Client: The target is a scramblase from Actinomadura, possibly a single domain of it.

Target sequence: MSALFGTGELLFSDDVFTDWEGAVLARVRRPRQTWRTMFTSGGKLQVVRADETLLFEMPNVDTGGVDEFRVEAADGIPPASVRKRRKLSPLKLEYTVQDDAGTPLGAVKTNPAWSPVEAEGTSGSPVATARLTGGHSWTVDLRANTSPGWDAVMLAMVIIADEMQGELSGMG

Starting minibinder: MTREELRELAIRLAEELARRGSAESEANRAIVLNYLRHPPKSPEPERLWERFLRKMDERLRAAA

Predicted starting complex, target first:
């Protein structure tokens, strides 16, 4: 079971993570554009539990793609850095994942369609998978032995994947 | 349940969730409407969605 939620079988839709019984596990809080955020160079996405307890923050991924970011986790969740590998193939997207000390934790792999999104540990063992299940809804499967830090990284990648799906569909 | 039966259940659930009006009900209604708009096309997601819809139905009946 997931260290963050007690279940590894999640549904993501409309900025909400639920289990497959409809219980809200987490919500994405997006920054409002205020005069203050205009002067502080944008806001961050906050991912919170149903009781509004912060789980982690991540950059707002609304433009230009995502090359590198930090998952800035709340108390009890180790932070991680995620960085896109240089293009080695136009058919593959890969992000390396490291802890705060720079120690490799594994990778997140996907493709230009952004589904599936697959996370692996350093040995290549599976950590998590997310798949588009229609429109903007995602199945998310977190392995029983995930850590809170990996759970947070995977949730961040699902949020990014969903944003990228919107950009692909809404290209105009 | 058949795909048609699940669709009918989802429509009924969306209506019931609209009547409840809580933040959780609004989130779940959005999820159910997205299912209706974009139903799954393969067996594994279909099983997960059936579980979701049936559990939602059970929870809403128990709260009545």
């Amino acid at each position: 079971m997931s260290a963050l939620f007690g279940t590894g079988e999640l549904l993501f839709s409309d900025d909400v993570f639920t289990d497959w019984e409809g219980a809200v596990l987490a919500r994405v809080r997006r920054p409002r554009q205020t005069w203050r955020t205009m002067f502080t160079s944008g806001g961050k996405l906050q991912v919170v539990r149903a009781d509004e307890t912060l789980l982690f923050e991540m950059p707002n991924v609304d433009t230009g793609g995502v090359d590198e970011f930090r998952v800035e986790a709340a108390d009890g969740i180790p932070p991680a850095s995620v960085r896109k590998r240089r293009k080695l193939s136009p058919l593959k997207l890969e992000y390396t994942v490291q802890d705060d000390a720079g120690t490799p934790l594994g990778a997140v792999k996907t493709n230009p369609a952004w589904s599936p999104v697959e996370a692996e540990g350093t040995s290549g063992s599976p950590v998590a998978t997310a798949r588009l299940t229609g429109g903007h809804s995602w199945t998310v499967d977190l392995r029983a032995n995930t850590s809170p830090g990996w759970d947070a990284v995977m949730l961040a990648m699902v949020i990014i994947a969903d944003e990228m799906q919107g950009e692909l569909s809404g290209m105009g | 349940m058949t795909r048609e039966e699940l669709r009918e259940l989802a429509i009924r659930l969306a209506e019931e969730l609209a009547r409840r009006g809580s933040a959780e009900s609004e989130a779940n209604r959005a999820i159910v409407l997205n299912y209706l708009r974009h139903p799954p096309k393969s067996p594994e997601p279909e099983r997960l969605w059936e579980r979701f819809l049936r559990k939602m139905d059970e929870r809403l009946r128990a709260a009545a």

Consultant: Every structure and every effect on binding here comes from computation, not from experiment.

Client: What does M56Y do in the first round?

Consultant: It ranks worse. The binder's Met56, in helix 3, rests against the target's Gly22, and with tyrosine the complex cannot be placed reliably. A rigid ring may fit less easily against that loop than flexible methionine.

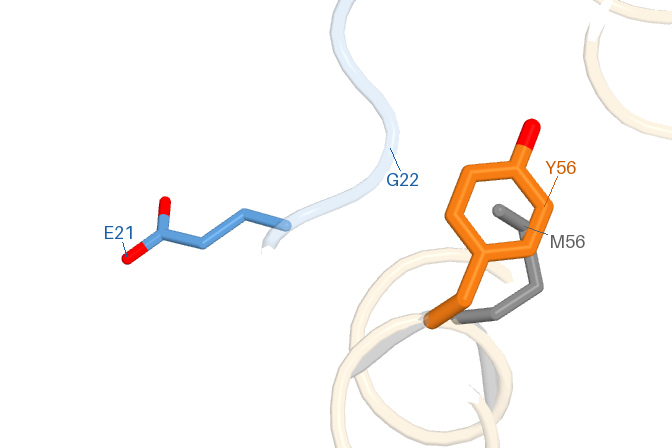
M56Y beside target Glu21 and Gly22, with the old side chain gray, the new one orange and target residues blue. Only one of the repeated predictions is pictured each time, with dashes for its possible hydrogen bonds; the text goes by what most predictions agree on, which may be fewer bonds.

Client: And R59Y?

Consultant: The predicted effect is negative. Arg59, further along helix 3, hydrogen-bonds to the backbone of target Glu21 and Gly22. The variant's placement is uncertain, but tyrosine probably cannot reproduce arginine's reach and multiple donor groups.

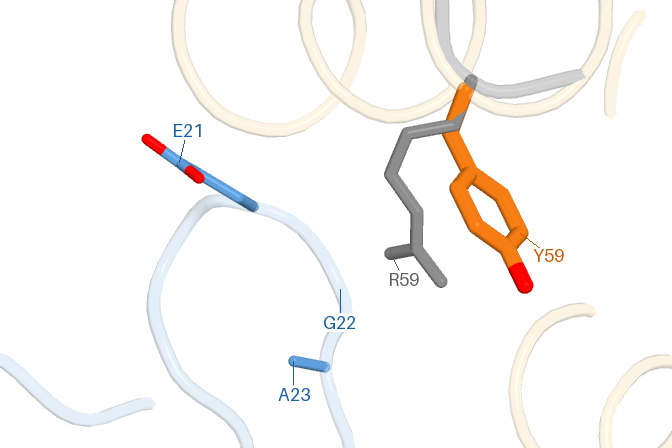
R59Y, laid onto the parent's pose, near target Glu21, Gly22 and Ala23.

Client: How does R51V fare?

Consultant: It ranks worse, with no dependable binding arrangement. Arg51 in helix 3 forms a salt bridge with the target's Glu9, which short, uncharged valine cannot do.

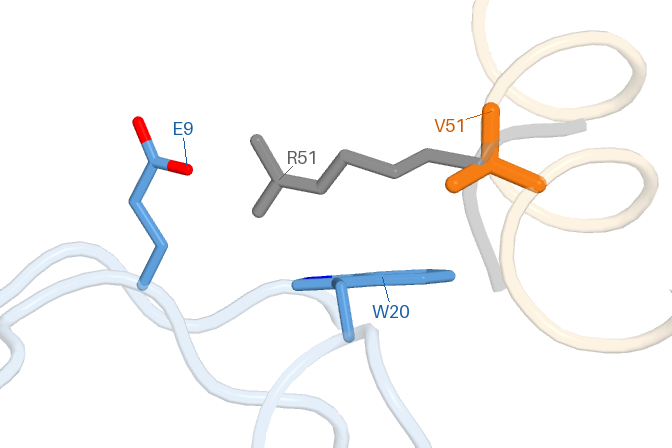
R51V with target Glu9 and Trp20.

Client: What about N34T, in helix 2?

Consultant: That swap ranks worse too. Asn34 hydrogen-bonds to target Ser137. Threonine is also polar, but shorter and branched, so it may miss that partner, though the model is too uncertain to tell.

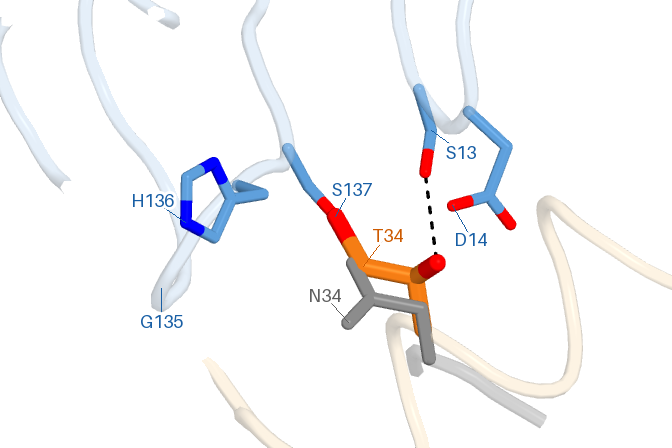
N34T among target Ser13, Asp14, Gly135, His136 and Ser137.

Client: And I31F?

Consultant: Its predicted effect is negative. Ile31 in helix 2 only grazes the target's Leu11, Ser13, Asp14 and Thr18. Phenylalanine leaves the docking unresolved, perhaps because the gap is too small for a ring.

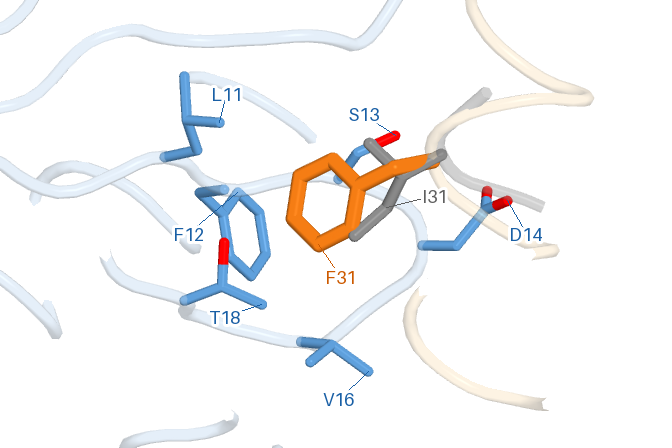
I31F near target Leu11, Ser13, Asp14, Val16 and Thr18.

Client: What happens with E46Q?

Consultant: It ranks worse, and the complex becomes uncertain. Glu46 in helix 3 has no consistent contact with the target, so the contacts don't explain this result.

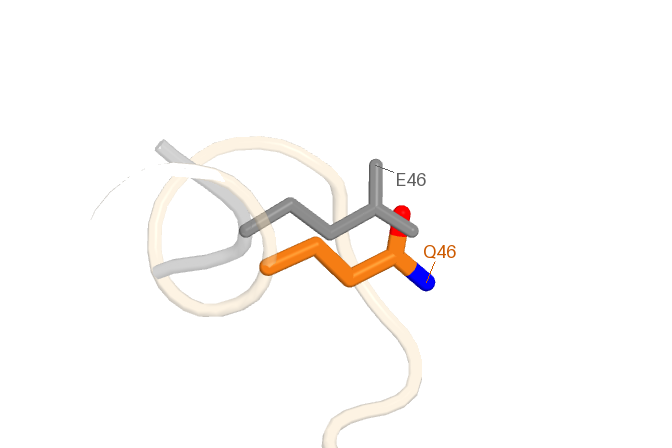
E46Q, with no target residue close enough to draw.

Client: How about L48N?

Consultant: The design ranks worse. Leu48 in helix 3 lies against the target's Trp20. Small, polar asparagine presumably covers that ring poorly, and no clear arrangement emerges.

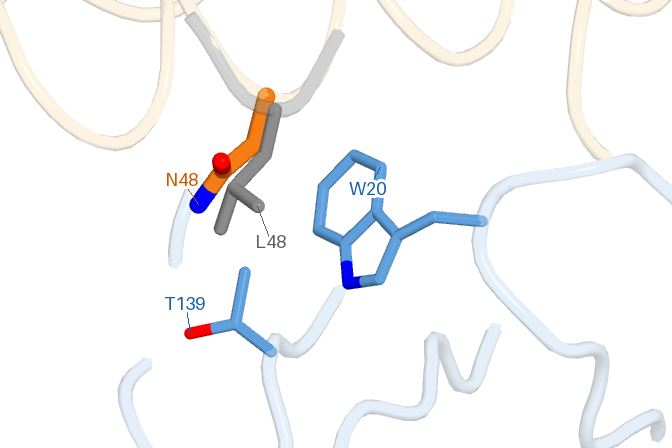
L48N with target Trp20 and Thr139.

Client: And L48R at the same position?

Consultant: Again the predicted effect is negative. Arginine replaces leucine's compact hydrophobic contact on Trp20 with a long chain ending in a broad, charged group. That group may fit badly, but the prediction cannot locate it reliably.

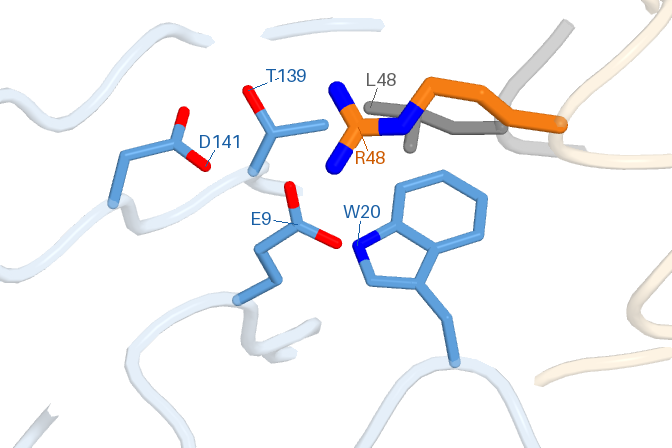
L48R near target Glu9, Trp20, Thr139 and Asp141.

Client: What does H38L do?

Consultant: It ranks worse, so the starting design remains the parent sequence. His38, in a binder loop, sits against target Gly134 and Gly135. The variant's position is doubtful; a flat, polar ring plausibly suits that glycine backbone better than leucine does.

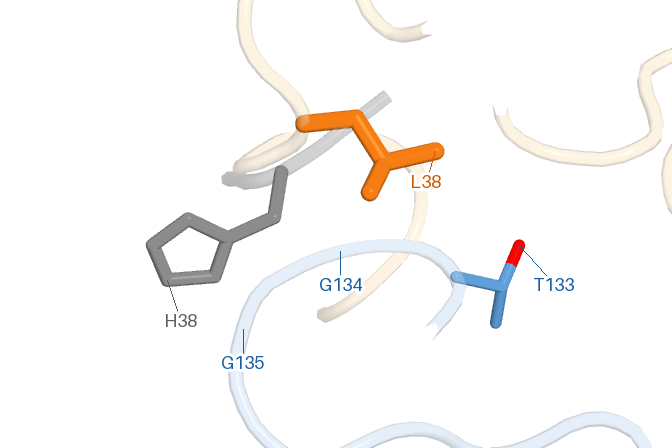
H38L, laid onto the parent's pose, beside target Thr133, Gly134 and Gly135.

Client: And the round with L48K?

Consultant: It ranks far better and becomes the parent sequence. Lys48 keeps the contact leucine had with target Trp20 and adds a salt bridge to Glu9. Elsewhere, the binder's Ala23 gains a backbone hydrogen bond to target Arg27, Ile31 settles against Leu11, and Asn34 trades its hydrogen bond to Ser137 for one to Asp14. Since arginine ranks worse here, charge alone seems insufficient. Lysine's slimmer tip may let it reach the acid while its carbon chain lies on the ring.

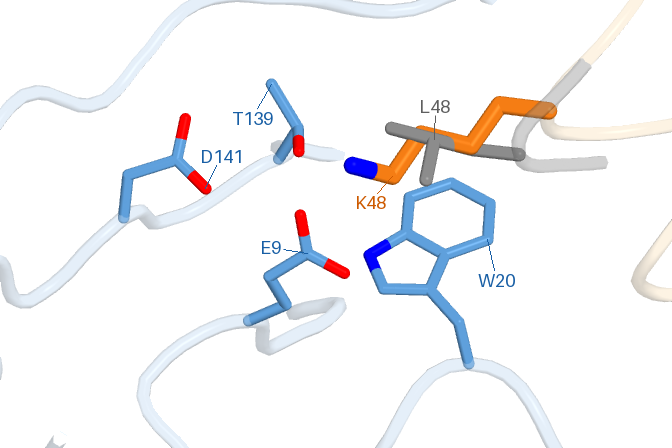
L48K near target Glu9, Trp20, Thr139 and Asp141.

Client: What does F52L do to that parent?

Consultant: The predicted effect is strongly negative. Phe52 in helix 3 touches the target's Leu11, Trp20, Glu21 and Gly22. Leucine is hydrophobic too, but probably too small to span that patch, and the modelled complex loses definition.

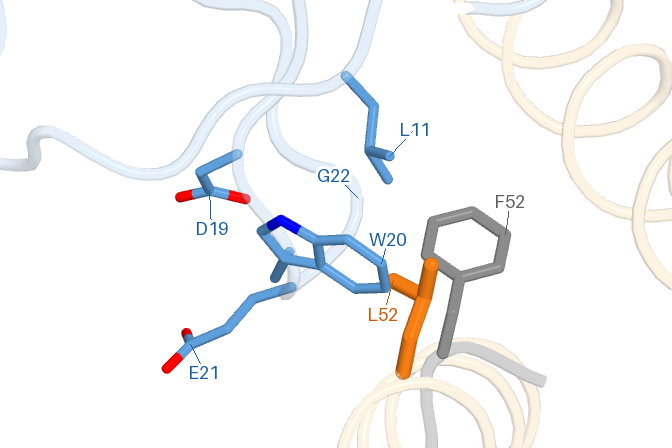
F52L among target Leu11, Asp19, Trp20, Glu21 and Gly22.

Client: And R59D?

Consultant: It ranks far worse, with no trustworthy placement. In this parent, Arg59 hydrogen-bonds to the backbone of target Glu21. Aspartate is short, lacks donor groups and brings negative charge toward an acidic loop. Together with the tyrosine result, that suggests a need for arginine's long, hydrogen-donating side chain.

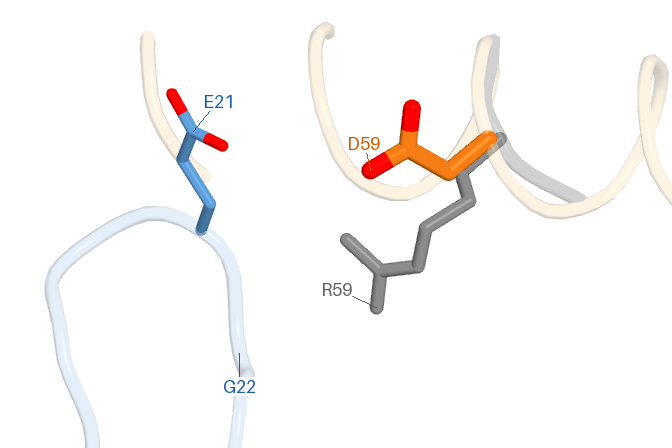
R59D, laid onto the parent's pose, near target Glu21 and Gly22.

Client: How does A23E come out?

Consultant: It ranks better and is carried into the parent sequence. Glu23 in helix 2 keeps alanine's backbone hydrogen bond to target Arg27 and adds a salt bridge to the same residue. That pairing apparently outweighs two drawbacks: the target's like-charged Glu52 is nearby, and the binder's Lys55 loses a salt bridge with Glu21.

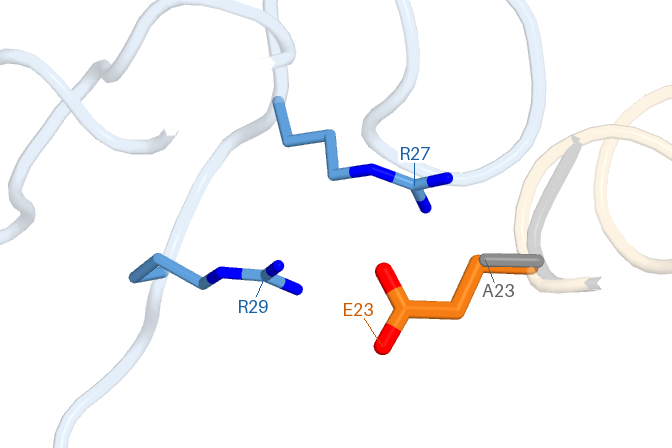
A23E with target Arg27 and Arg29.

Client: What about N28Q?

Consultant: The ranking is essentially unchanged, so the parent sequence keeps Asn28. Glutamine preserves this helix 2 position's hydrogen bond to the backbone of target Gly22, but not its packing there. The binder's Ala30 gains contact with Asp14, Ile31 shifts from Leu11 to Ser13, and Asn34 hydrogen-bonds to the Gly135 backbone. Meanwhile, binder Glu23 loses its backbone bond to Arg27, and Glu24 leaves target Val24. The gains and losses seem to cancel.

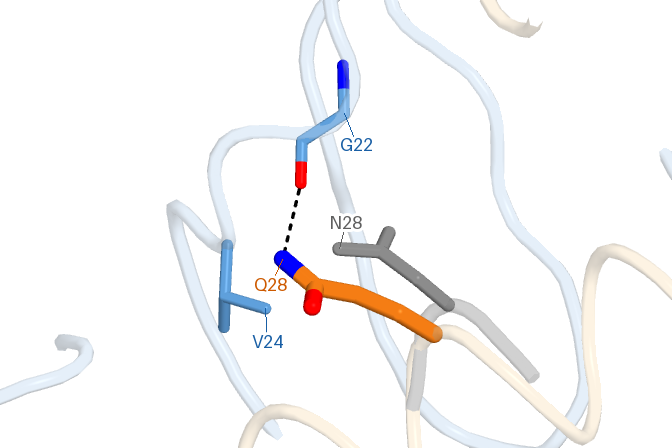
N28Q beside target Gly22 and Val24.

Client: What does F52L do now that Glu23 is present?

Consultant: Once more it ranks far worse, and the docking is unclear. Phe52 still covers target Leu11, Trp20, Glu21 and Gly22 in the parent, and the added salt bridge does not appear to compensate for removing its ring.

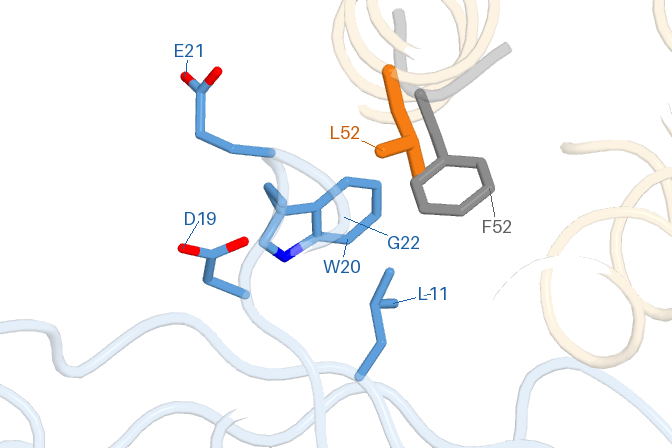
F52L in the Glu23 design, among target Leu11, Asp19, Trp20, Glu21 and Gly22.

Client: And I31V?

Consultant: Its predicted effect is large and negative. Ile31 now lies against target Leu11, and valine, one carbon smaller, may fall short, although its placement is unreliable. Phenylalanine also ranks worse in the earlier parent, which suggests a narrow size preference.

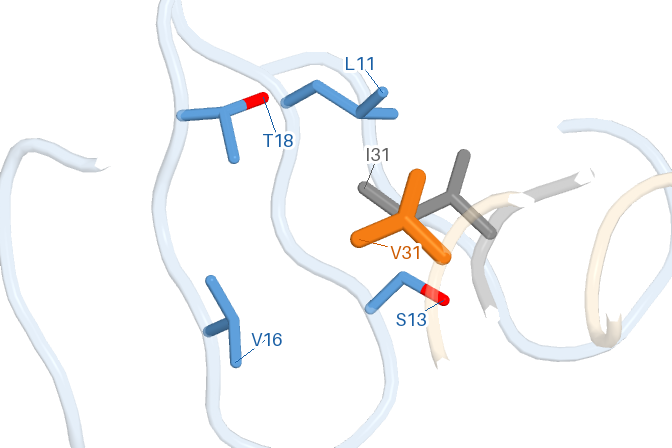
I31V near target Leu11, Ser13, Val16 and Thr18.

Client: What about K48F?

Consultant: That ranks far worse, leaving no convincing arrangement. Lys48 lies against target Glu9 and Trp20 and pairs with Glu9's charge. Phenylalanine could in principle touch the tryptophan, but it cannot form the salt bridge and may be too wide.

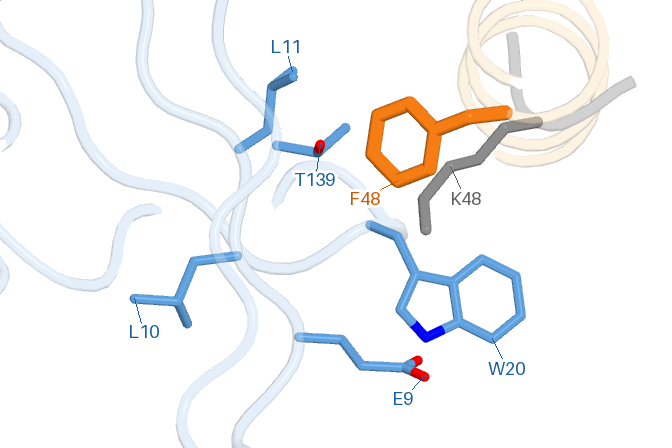
K48F among target Glu9, Leu10, Leu11, Trp20 and Thr139.

Client: Which design is best overall?

Consultant: The one carrying A23E/L48K. It ranks far better than the start, and its interface is predicted with confidence.

Final sequence: MTREELRELAIRLAEELARRGSEESEANRAIVLNYLRHPPKSPEPERKWERFLRKMDERLRAAA

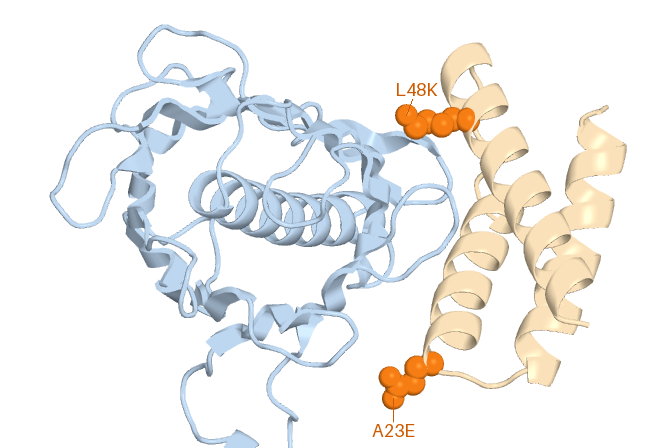
The final complex, with the target pale blue, the binder pale orange and the side chains changed by A23E/L48K as orange spheres.

Client: So what does this target want from a binder?

Consultant: The predictions favor hydrophobic cover over the target's Leu11 and Trp20, with charge pairs around it. On the binder, that means aromatic Phe52, medium-sized Ile31, and Trp49, which also hydrogen-bonds to the Thr133 backbone but has no swap to test it. Lysine at 48 serves both Trp20 and Glu9, while glutamate at 23 pairs with Arg27.

They also favor polar groups facing the target's backbone: Arg59 at Glu21, asparagine or glutamine at 28 beside Gly22, and His38 at Gly135 and His136. Asn34 hydrogen-bonds to Ser13 and Asp14. Arg51, Met56 and Glu46 are best kept, though each is probed only in the starting design.

The swaps to avoid, by these predictions, are those that shrink 31 or 52, put rings at 31, 48, 56 or 59, or place an acid at 59. Similar chemistry is no guarantee either: arginine does not stand in for lysine at 48.